Designing a nanobody against a response regulatory domain from Acidobacteriota

How can one binder suit a surface that is both oily and charged? This site, on a response regulatory domain-containing protein from Acidobacteriota, sets leucine, isoleucine and methionine side chains beside charged residues and polar loops. A binder has to cover the hydrophobic groups without stranding the polar ones away from water. Every structure and binding effect described here is a computational prediction, not an experimental measurement.

Target sequence: MPAEKRRILCAESNKDVGDLIALMLERKGYAVESVQTVADCLKLATTERFDLYILNDTYIDGDSLELCMQLRSIDPATPVLLFSLESSGPARQRPLQAGVQIYKSKTSDFVSLVQTIDQLLQS

Starting nanobody: QVQLQESGGGLVQAGGSLRLSCAASGNNIGLYLTGWYRQAPGKEREFVAAIDSGGSTFYADSVKGRFTISRDNAKNTVYLQMNSLKPEDTAVYYCASDWLKYWGQGTQVTVSS

A model of the two together, with the target as the first chain:
Amino acid sequence: MPAEKRRILCAESNKDVGDLIALMLERKGYAVESVQTVADCLKLATTERFDLYILNDTYIDGDSLELCMQLRSIDPATPVLLFSLESSGPARQRPLQAGVQIYKSKTSDFVSLVQTIDQLLQS
Amino acid sequence: QVQLQESGGGLVQAGGSLRLSCAASGNNIGLYLTGWYRQAPGKEREFVAAIDSGGSTFYADSVKGRFTISRDNAKNTVYLQMNSLKPEDTAVYYCASDWLKYWGQGTQVTVSS
């Protein structure tokens, strides 16, 4: 693997949660940028390269499915992981229909999230 | 429904120790990221410590080496051992679980000089 860390852009509307995700993923060897809005996420995604996008469900300026579609338009090769507490019925189906590469279900267990990220980013 | 109840706060002299407890009901706390936040009067709430389901622990720089977070799954309880307390540690301490979805009522810690 290259010497540089894998880069993750985390768009999390709750700043405290985003800071916690960044802290925990950085301990696992990732470089994490954390933003709180659709606009800020798209600004970084158009000017920088990332290895993974992590989204939550909603933002003050949009929702995750719309953001995912725009990210795929800008950067179709980079996976998008939806970190959502919603796991049933149509809500589970909508991320797949919008082209979300990875869907993290209702578990709040960070260990499972890190394992999913590790597997996704292995060469 | 998930409820978190903090206890163990109080008044202590600088250099002293306290142990805070966060007893949970309505969930299995061992499956969730659980931690402590604190808020001093007139200040923003700040992260103190967290423990994940695998037992990994995380600390704010200001408390590293002085505070220890731990979990007892049989008692469904998370602890914060606070040693070498300073007046700057004076705050209401809150337990939070499940990515900050659930919060306790808070327990006051006052450190006198």

Residues are numbered sequentially along each chain, not by an antibody scheme. All edits are to the binder, whose recognition loops are CDR1, CDR2 and CDR3. Each candidate is compared with the parent sequence, meaning the best design so far.

1. Q: In the binder's CDR2, Asp52 grazes target Phe110 and Val111, and Gly54 grazes Val111. How does D52T/G54S alter the interaction?

A: The predicted interaction is greatly diminished, and the parent sequence stays. No reliable binding arrangement emerges, so there are no new contacts to read. A branched threonine or the loss of glycine's flexibility might distort the loop, but these effects cannot be separated.

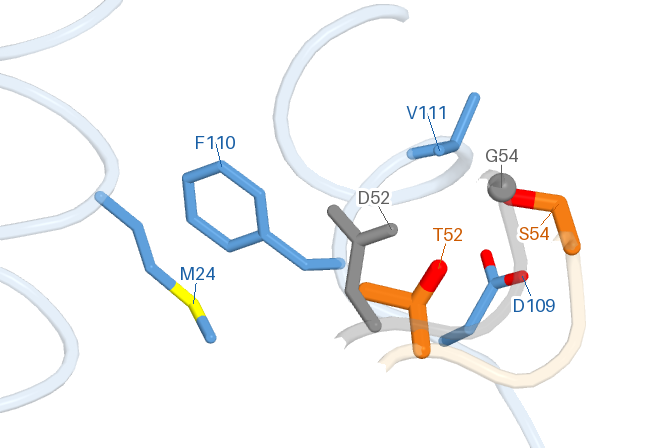
D52T/G54S near target Met24, Asp109, Phe110 and Val111, with old side chains in gray, new ones in orange and target residues in blue. Only one of the repeated predictions is pictured each time, with dashes for its possible hydrogen bonds; the text counts only contacts that most of the models share.

2. Q: Consider N28T/L100F. Binder Asn28, in CDR1, makes no lasting target contact, while Leu100, in CDR3, rests against target Asp16 and Val17. Does the pair raise, lower or preserve binding?

A: It raises predicted binding greatly, and both edits enter the parent sequence. Thr28 stays off the target, while Phe100 keeps leucine's contacts and also reaches target Leu20. Elsewhere, binder Tyr32 meets target Thr107, and binder Asp52 lies against Asp109 and hydrogen-bonds to the Phe110 backbone. Binder Ser53 and Trp99 lose their hydrogen bonds to Asp109 and Ser108, respectively, and Trp99 leaves Phe110. The larger ring may cover the helix better, though the gain belongs to the pair.

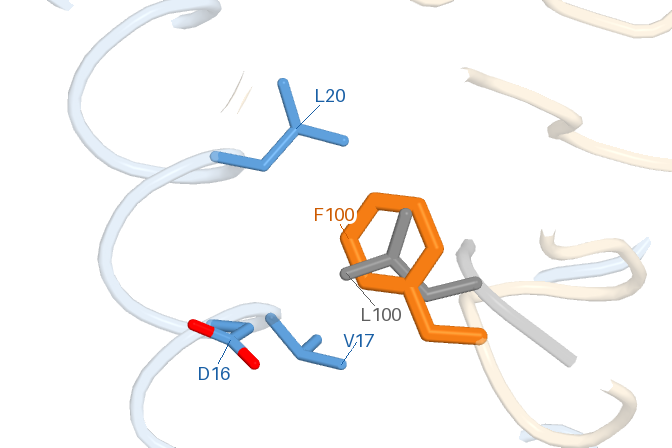
L100F beside target Asp16, Val17 and Leu20.

3. Q: Neither Gly30 nor Thr34, in the binder's CDR1, holds a steady contact with the target. Does G30S/T34S compromise binding relative to the parent sequence?

A: No, the prediction roughly matches it, and neither edit is kept. Binder Tyr32 picks up target Leu85, but both serines remain out of contact, which probably explains why so little changes.

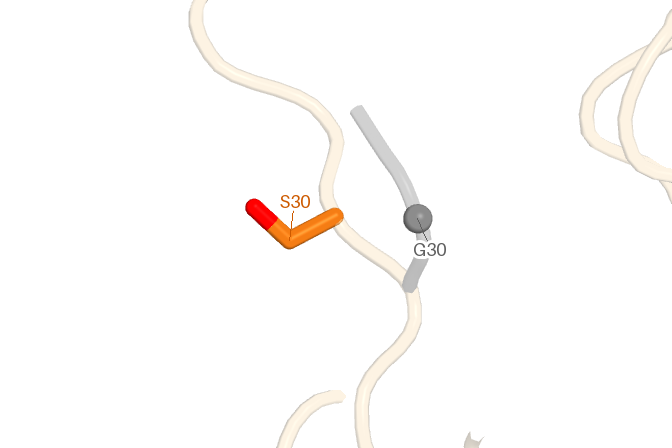
G30S, with no target residue close enough to be drawn.

4. Q: Binder Leu31, also in CDR1, has no steady target partner, and neither does Thr34. How does L31D/T34S alter the interaction?

A: The predicted interaction is enhanced, and both edits join the parent sequence. Asp31 brushes target Lys106 and Thr107, while Ser34 stays out of contact. Binder Tyr32 now also lies against Leu85 and Lys106, and binder Ala50 meets Leu20. An acid may suit the neighborhood of a lysine better than leucine does, but no salt bridge appears, and the benefit could be indirect.

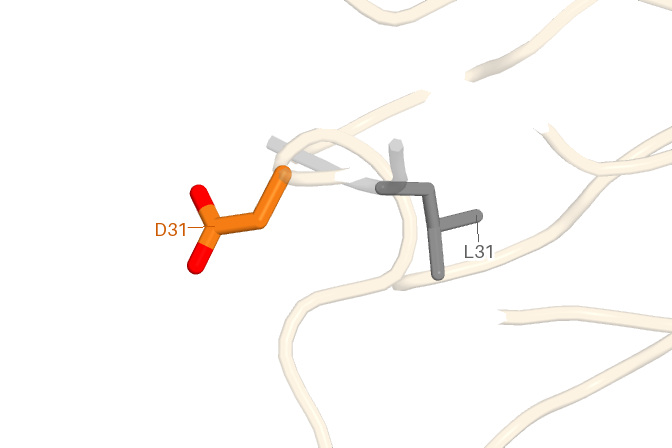
L31D, with no target residue near enough to be shown.

5. Q: Consider Y32T/K101L. Binder Tyr32, in CDR1, lies against target Leu85, Lys106 and Thr107, and Lys101, in CDR3, just reaches Leu85. Is binding raised, lowered or preserved?

A: Predicted binding is sharply lowered, so the parent sequence stands. Neither new side chain holds a target contact. Threonine is probably too short to replace the ring's broad contact with this loop surface, although K101L may contribute.

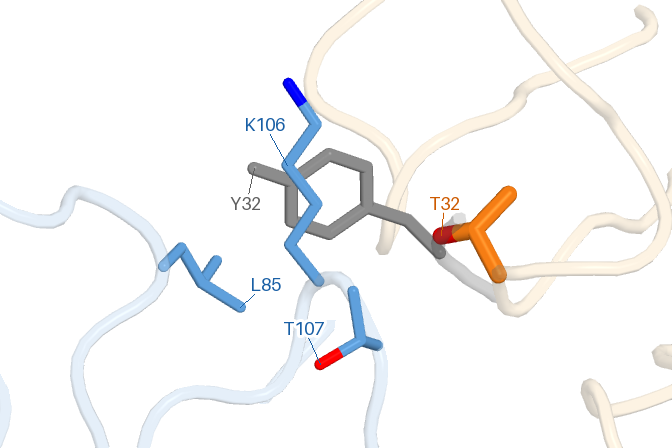
Y32T with target Leu85, Lys106 and Thr107.

6. Q: In the binder's CDR3, Phe100 covers target Asp16, Val17 and Leu20, and Lys101 skims Leu85. Does F100M/K101M compromise binding?

A: No, predicted binding is about level, and the edits are not adopted. Met100 keeps Val17 and Leu20 but loses Asp16, while Met101 settles against Leu85. Target Arg27 trades its contacts with binder Thr57 and Phe58 for a hydrogen bond to the Tyr59 backbone and a salt bridge with Asp61. Flexible, hydrophobic methionine seems an adequate substitute here, with gains perhaps offsetting losses.

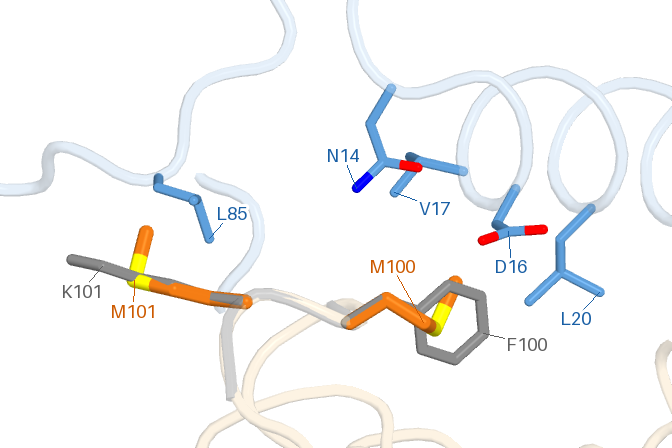
F100M/K101M among target Asn14, Asp16, Val17, Leu20 and Leu85.

7. Q: Binder Tyr32 spans target Leu85, Lys106 and Thr107, while binder Gly54 lightly touches Asp109. How does Y32G/G54S alter the interaction?

A: The modelled interaction is greatly diminished, and the parent sequence remains. Gly32 retains only a faint touch on Lys106. Ser54 lies against Asp109, but binder Ser53 loses its hydrogen bond to the Thr107 backbone. Removing the ring is a plausible cause, though G54S was also present in the large drop of candidate 1.

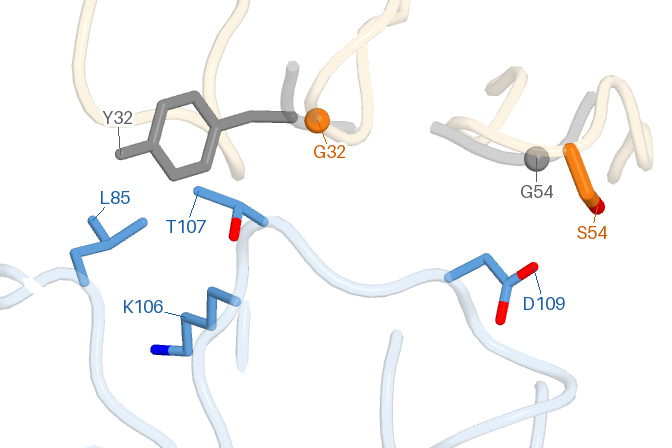
Y32G/G54S near target Leu85, Lys106, Thr107 and Asp109.

8. Q: Consider D31L/F100L, which restores the starting residues at both positions. Binder Asp31 brushes target Lys106 and Thr107, and Phe100 covers Asp16, Val17 and Leu20. Does it raise, lower or preserve binding?

A: It roughly preserves predicted binding, and the parent sequence is retained. Leu31 loses touch with the target, and Leu100 holds only Asp16 and Val17. Binder Ala50 and Trp99 also leave Leu20, and Tyr32 leaves Lys106. These losses do not explain the level result, which cautions against crediting the earlier gains to Asp31 or Phe100 alone.

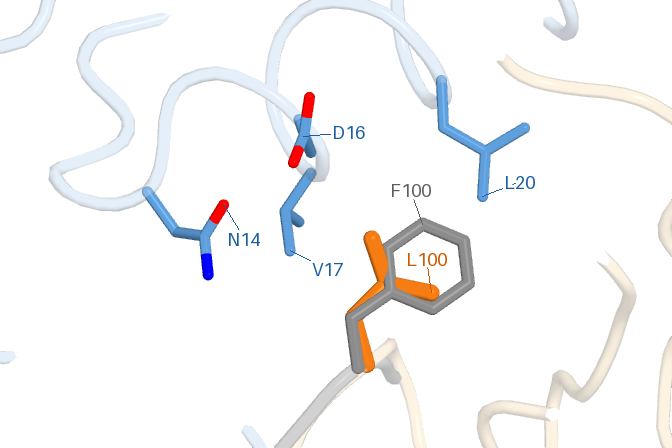
F100L beside target Asn14, Asp16, Val17 and Leu20.

9. Q: Binder Asp31 sits at the fringe of target Lys106 and Thr107, and Tyr59, in CDR2, grazes Leu23. Does D31P/Y59F compromise binding?

A: Yes, it is predicted to, and the edits are dropped. Pro31 has no steady contact, while Phe59 grazes Leu23 as before. Since leucine at 31 was tolerated without contact, proline's backbone constraint or the missing tyrosine hydroxyl is a likelier cause than the lost touch.

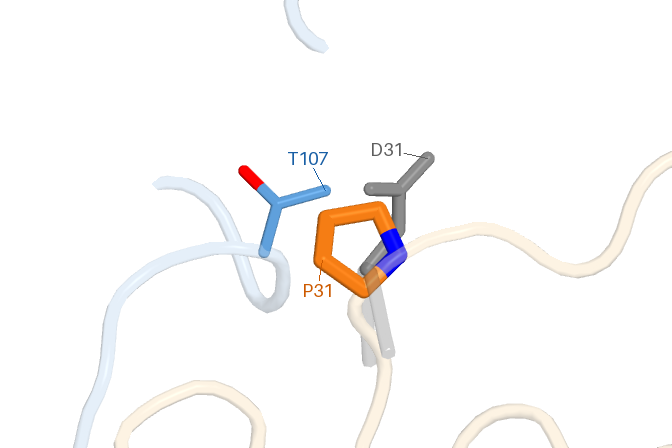
D31P near target Thr107.

10. Q: Binder Tyr32 rests on target Leu85, Lys106 and Thr107, and Ala50, in CDR2, rests on Leu20. How does Y32E/A50F alter the interaction?

A: The computed interaction is greatly diminished, leaving the parent sequence in place. Glu32 finds no steady partner, even in Lys106. Phe50 reaches Leu20 and Met24, but binder Leu33 loses Met24, binder Phe58 loses Phe110, and binder Asp52 sits near the like charge of target Asp109. The new ring may crowd its neighbors, compounding the loss of tyrosine.

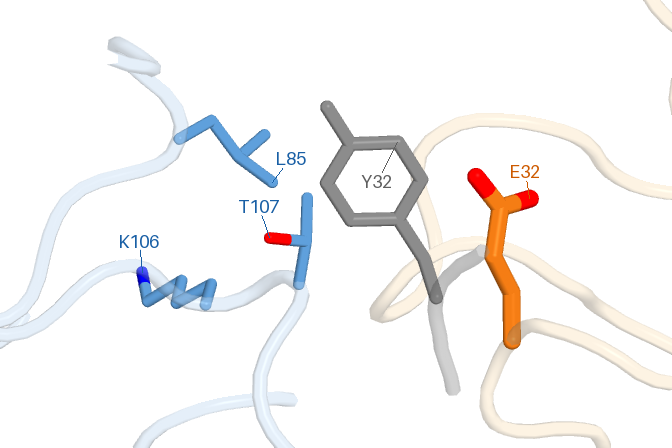
Y32E with target Leu85, Lys106 and Thr107.

11. Q: Consider D31E/S53W. Binder Asp31 skims target Lys106 and Thr107, and Ser53, in CDR2, hydrogen-bonds to the Thr107 backbone. Is binding raised, lowered or preserved?

A: Predicted binding falls steeply, and neither edit is kept. The complex has no dependable modelled arrangement. Glutamate keeps the charge at 31, so the stronger suspect is tryptophan, which may not fit where a small hydroxyl approached the target's backbone.

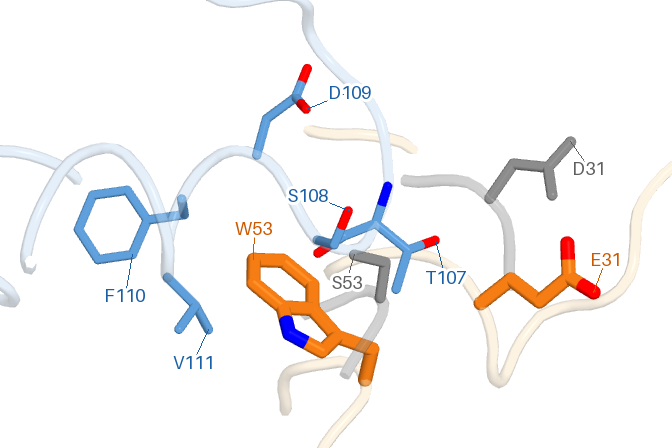
D31E/S53W by the target stretch from Thr107 to Val111.

12. Q: Binder Thr57, in CDR2, hydrogen-bonds through its backbone to target Arg27, and Asp98, in CDR3, just touches Leu85. Does T57Y/D98L compromise binding?

A: Yes, severely in the prediction, so the parent sequence stays. Tyr57 keeps the backbone bond, and Leu98 still only grazes Leu85. Binder Tyr32 loses Lys106 and Trp99 loses Leu20, but candidate 8 tolerated those same losses. The contacts leave this drop unexplained.

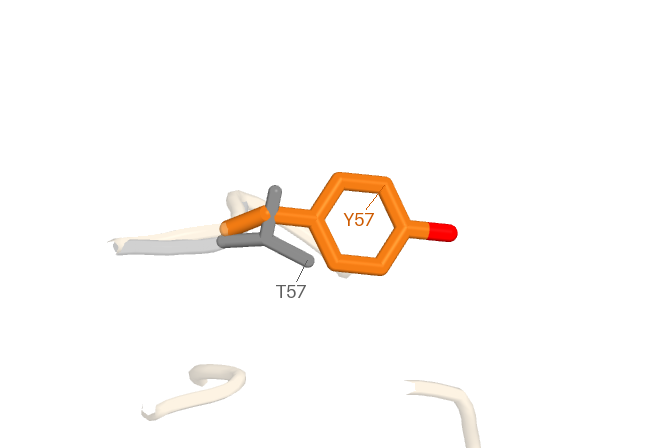
T57Y, with no target residue within drawing range.

13. Q: Binder Gly30 has no steady target contact, and Lys101 lightly touches target Leu85. How does G30S/K101Q alter the interaction?

A: It leaves the predicted interaction essentially unaltered and is not carried forward. Ser30 stays out of contact, Gln101 lies against Leu85, and binder Ala50 slips off Leu20. Together with candidate 6, this suggests that position 101 does not need a positive charge.

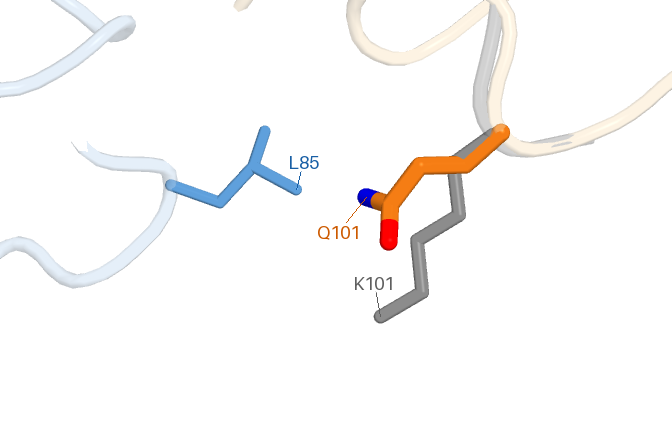
K101Q beside target Leu85.

14. Q: Consider W99L/F100M. Binder Trp99, in CDR3, nestles among target Val17, Leu20, Ile21, Met24, Phe83 and Lys106, and hydrogen-bonds to the Lys106 backbone. Phe100 covers Asp16, Val17 and Leu20. Does the pair raise, lower or preserve binding?

A: It lowers predicted binding, and the parent sequence holds. Met100 keeps the phenylalanine's partners, but Leu99 shifts to Leu85, Lys106 and Phe110, with no hydrogen bond. Binder Leu33 trades Leu20 and Met24 for Phe110. Methionine at 100 was tolerated earlier, so the likely cost is losing tryptophan's large hydrophobic ring and its NH donor.

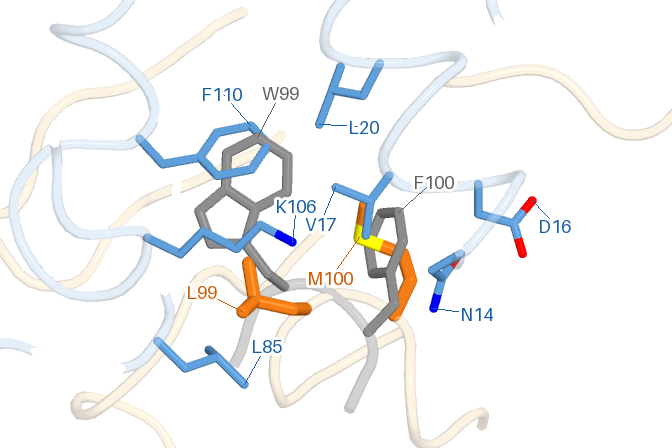
W99L/F100M among target Asn14, Asp16, Val17, Leu20, Leu85, Lys106 and Phe110.

15. Q: In CDR1, binder Tyr32 lies on target Leu85, Lys106 and Thr107, and Leu33 lies on Leu20 and Met24. Does Y32W/L33D compromise binding?

A: Yes, the predicted loss is large, and the edits are discarded. No trustworthy arrangement is found. Placing a carboxylate against leucine and methionine is probably costly, so this pair cannot show whether tryptophan alone would serve at 32.

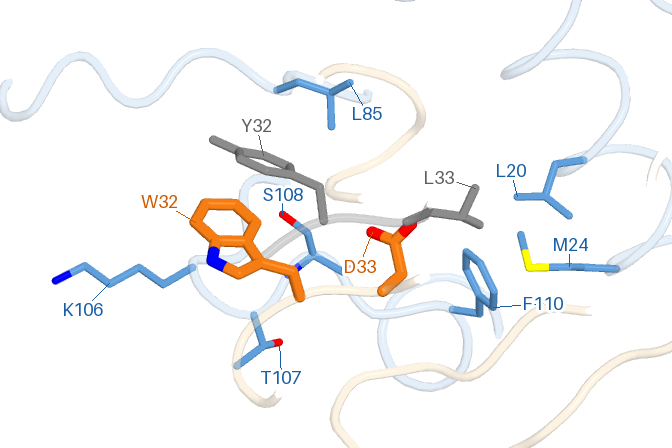
Y32W/L33D near target Leu20, Met24, Leu85, Lys106, Thr107, Ser108 and Phe110.

16. Q: Binder Trp99 fills the space around target Val17, Leu20, Ile21, Met24 and Phe83 and bonds to the Lys106 backbone, while Phe100 covers Asp16, Val17 and Leu20. How does W99D/F100L alter the interaction?

A: The predicted interaction is diminished, and the parent sequence is unchanged. Asp99 only brushes Asn14, Val17 and Leu85, and Leu100 holds Asp16 and Val17. Binder Tyr32 loses Leu85 and Thr107, and Leu33 loses Met24. As with leucine at 99, the shorter side chain probably leaves the hydrophobic patch poorly covered.

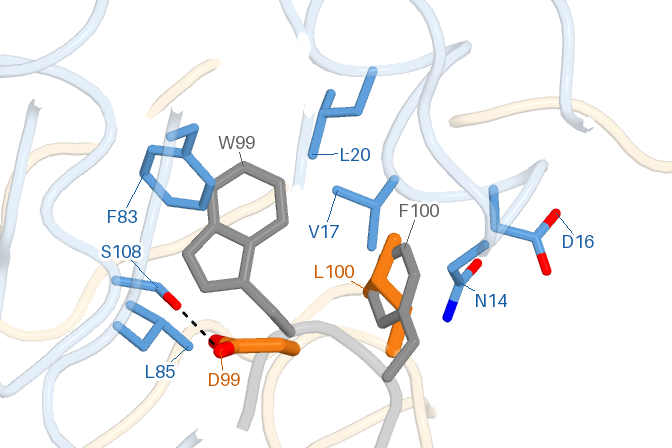
W99D/F100L among target Asn14, Asp16, Val17, Leu20, Phe83, Leu85 and Ser108.

17. Q: Consider D31N/S53Y. Binder Asp31 grazes target Lys106 and Thr107, and Ser53 hydrogen-bonds to the Thr107 backbone. Is binding raised, lowered or preserved?

A: Predicted binding is greatly lowered, and the edits are not kept. Asn31 still grazes Thr107, but Tyr53 loses the hydrogen bond and merely skims Asp109. Binder Trp99 leaves Leu20, and target Arg27 changes partners as in candidate 6. Both large aromatics tried at 53 accompany steep drops, suggesting limited room, although each came with an edit at 31.

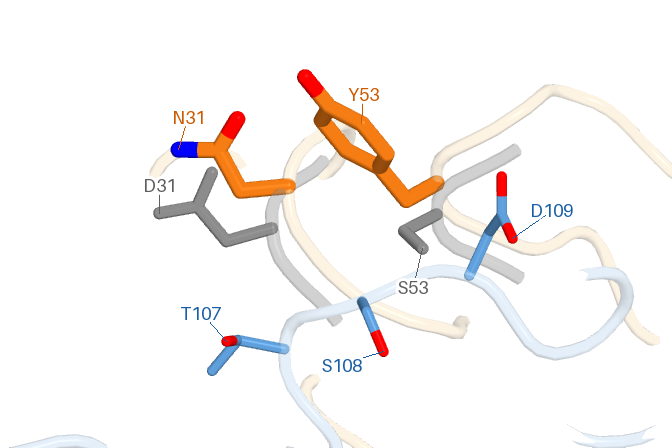
D31N/S53Y near target Thr107, Ser108 and Asp109.

The best design overall is candidate 4, which carries N28T/L31D/T34S/L100F. Its predicted binding is far better than that of the starting nanobody, and its interface is modelled with confidence.

Final sequence: QVQLQESGGGLVQAGGSLRLSCAASGNTIGDYLSGWYRQAPGKEREFVAAIDSGGSTFYADSVKGRFTISRDNAKNTVYLQMNSLKPEDTAVYYCASDWFKYWGQGTQVTVSS

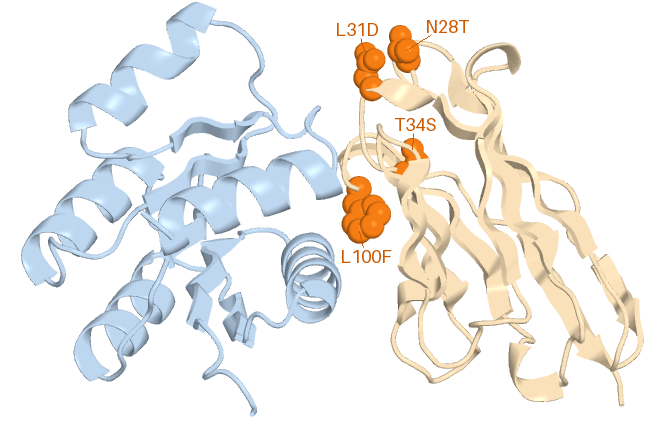
The whole final complex, with the target in pale blue, the binder in pale orange and side chains that differ from the start as orange spheres.

What does this target want from a binder? The predictions favor hydrophobic cover over its helix from Val17 to Met24. Binder Trp99 is central, reaching Phe83 and hydrogen-bonding to the Lys106 backbone, with Leu33, Phe47, Ala50 and Phe58 covering neighboring surface. Position 100 appears to accept phenylalanine, methionine or leucine. Against target Leu85, Lys106 and Thr107, the predictions favor keeping the ring of binder Tyr32.

Polar contacts border this core. Binder Ser53 and Asp52 bond to the backbones of target Thr107 and Phe110, and the binder's Thr57 backbone bonds to Arg27. In the framework, Tyr37 bonds to the backbone of target Asp16, and Arg45 forms a salt bridge with its side chain, though neither was varied.

Binder positions 30 and 101 look more forgiving. The predictions disfavor shrinking Trp99 or Tyr32, placing a charge at 33, and putting a large ring at 53, and they give reason for caution with G54S and T57Y/D98L. Because every candidate pairs its edits, each preference for a single position remains an inference.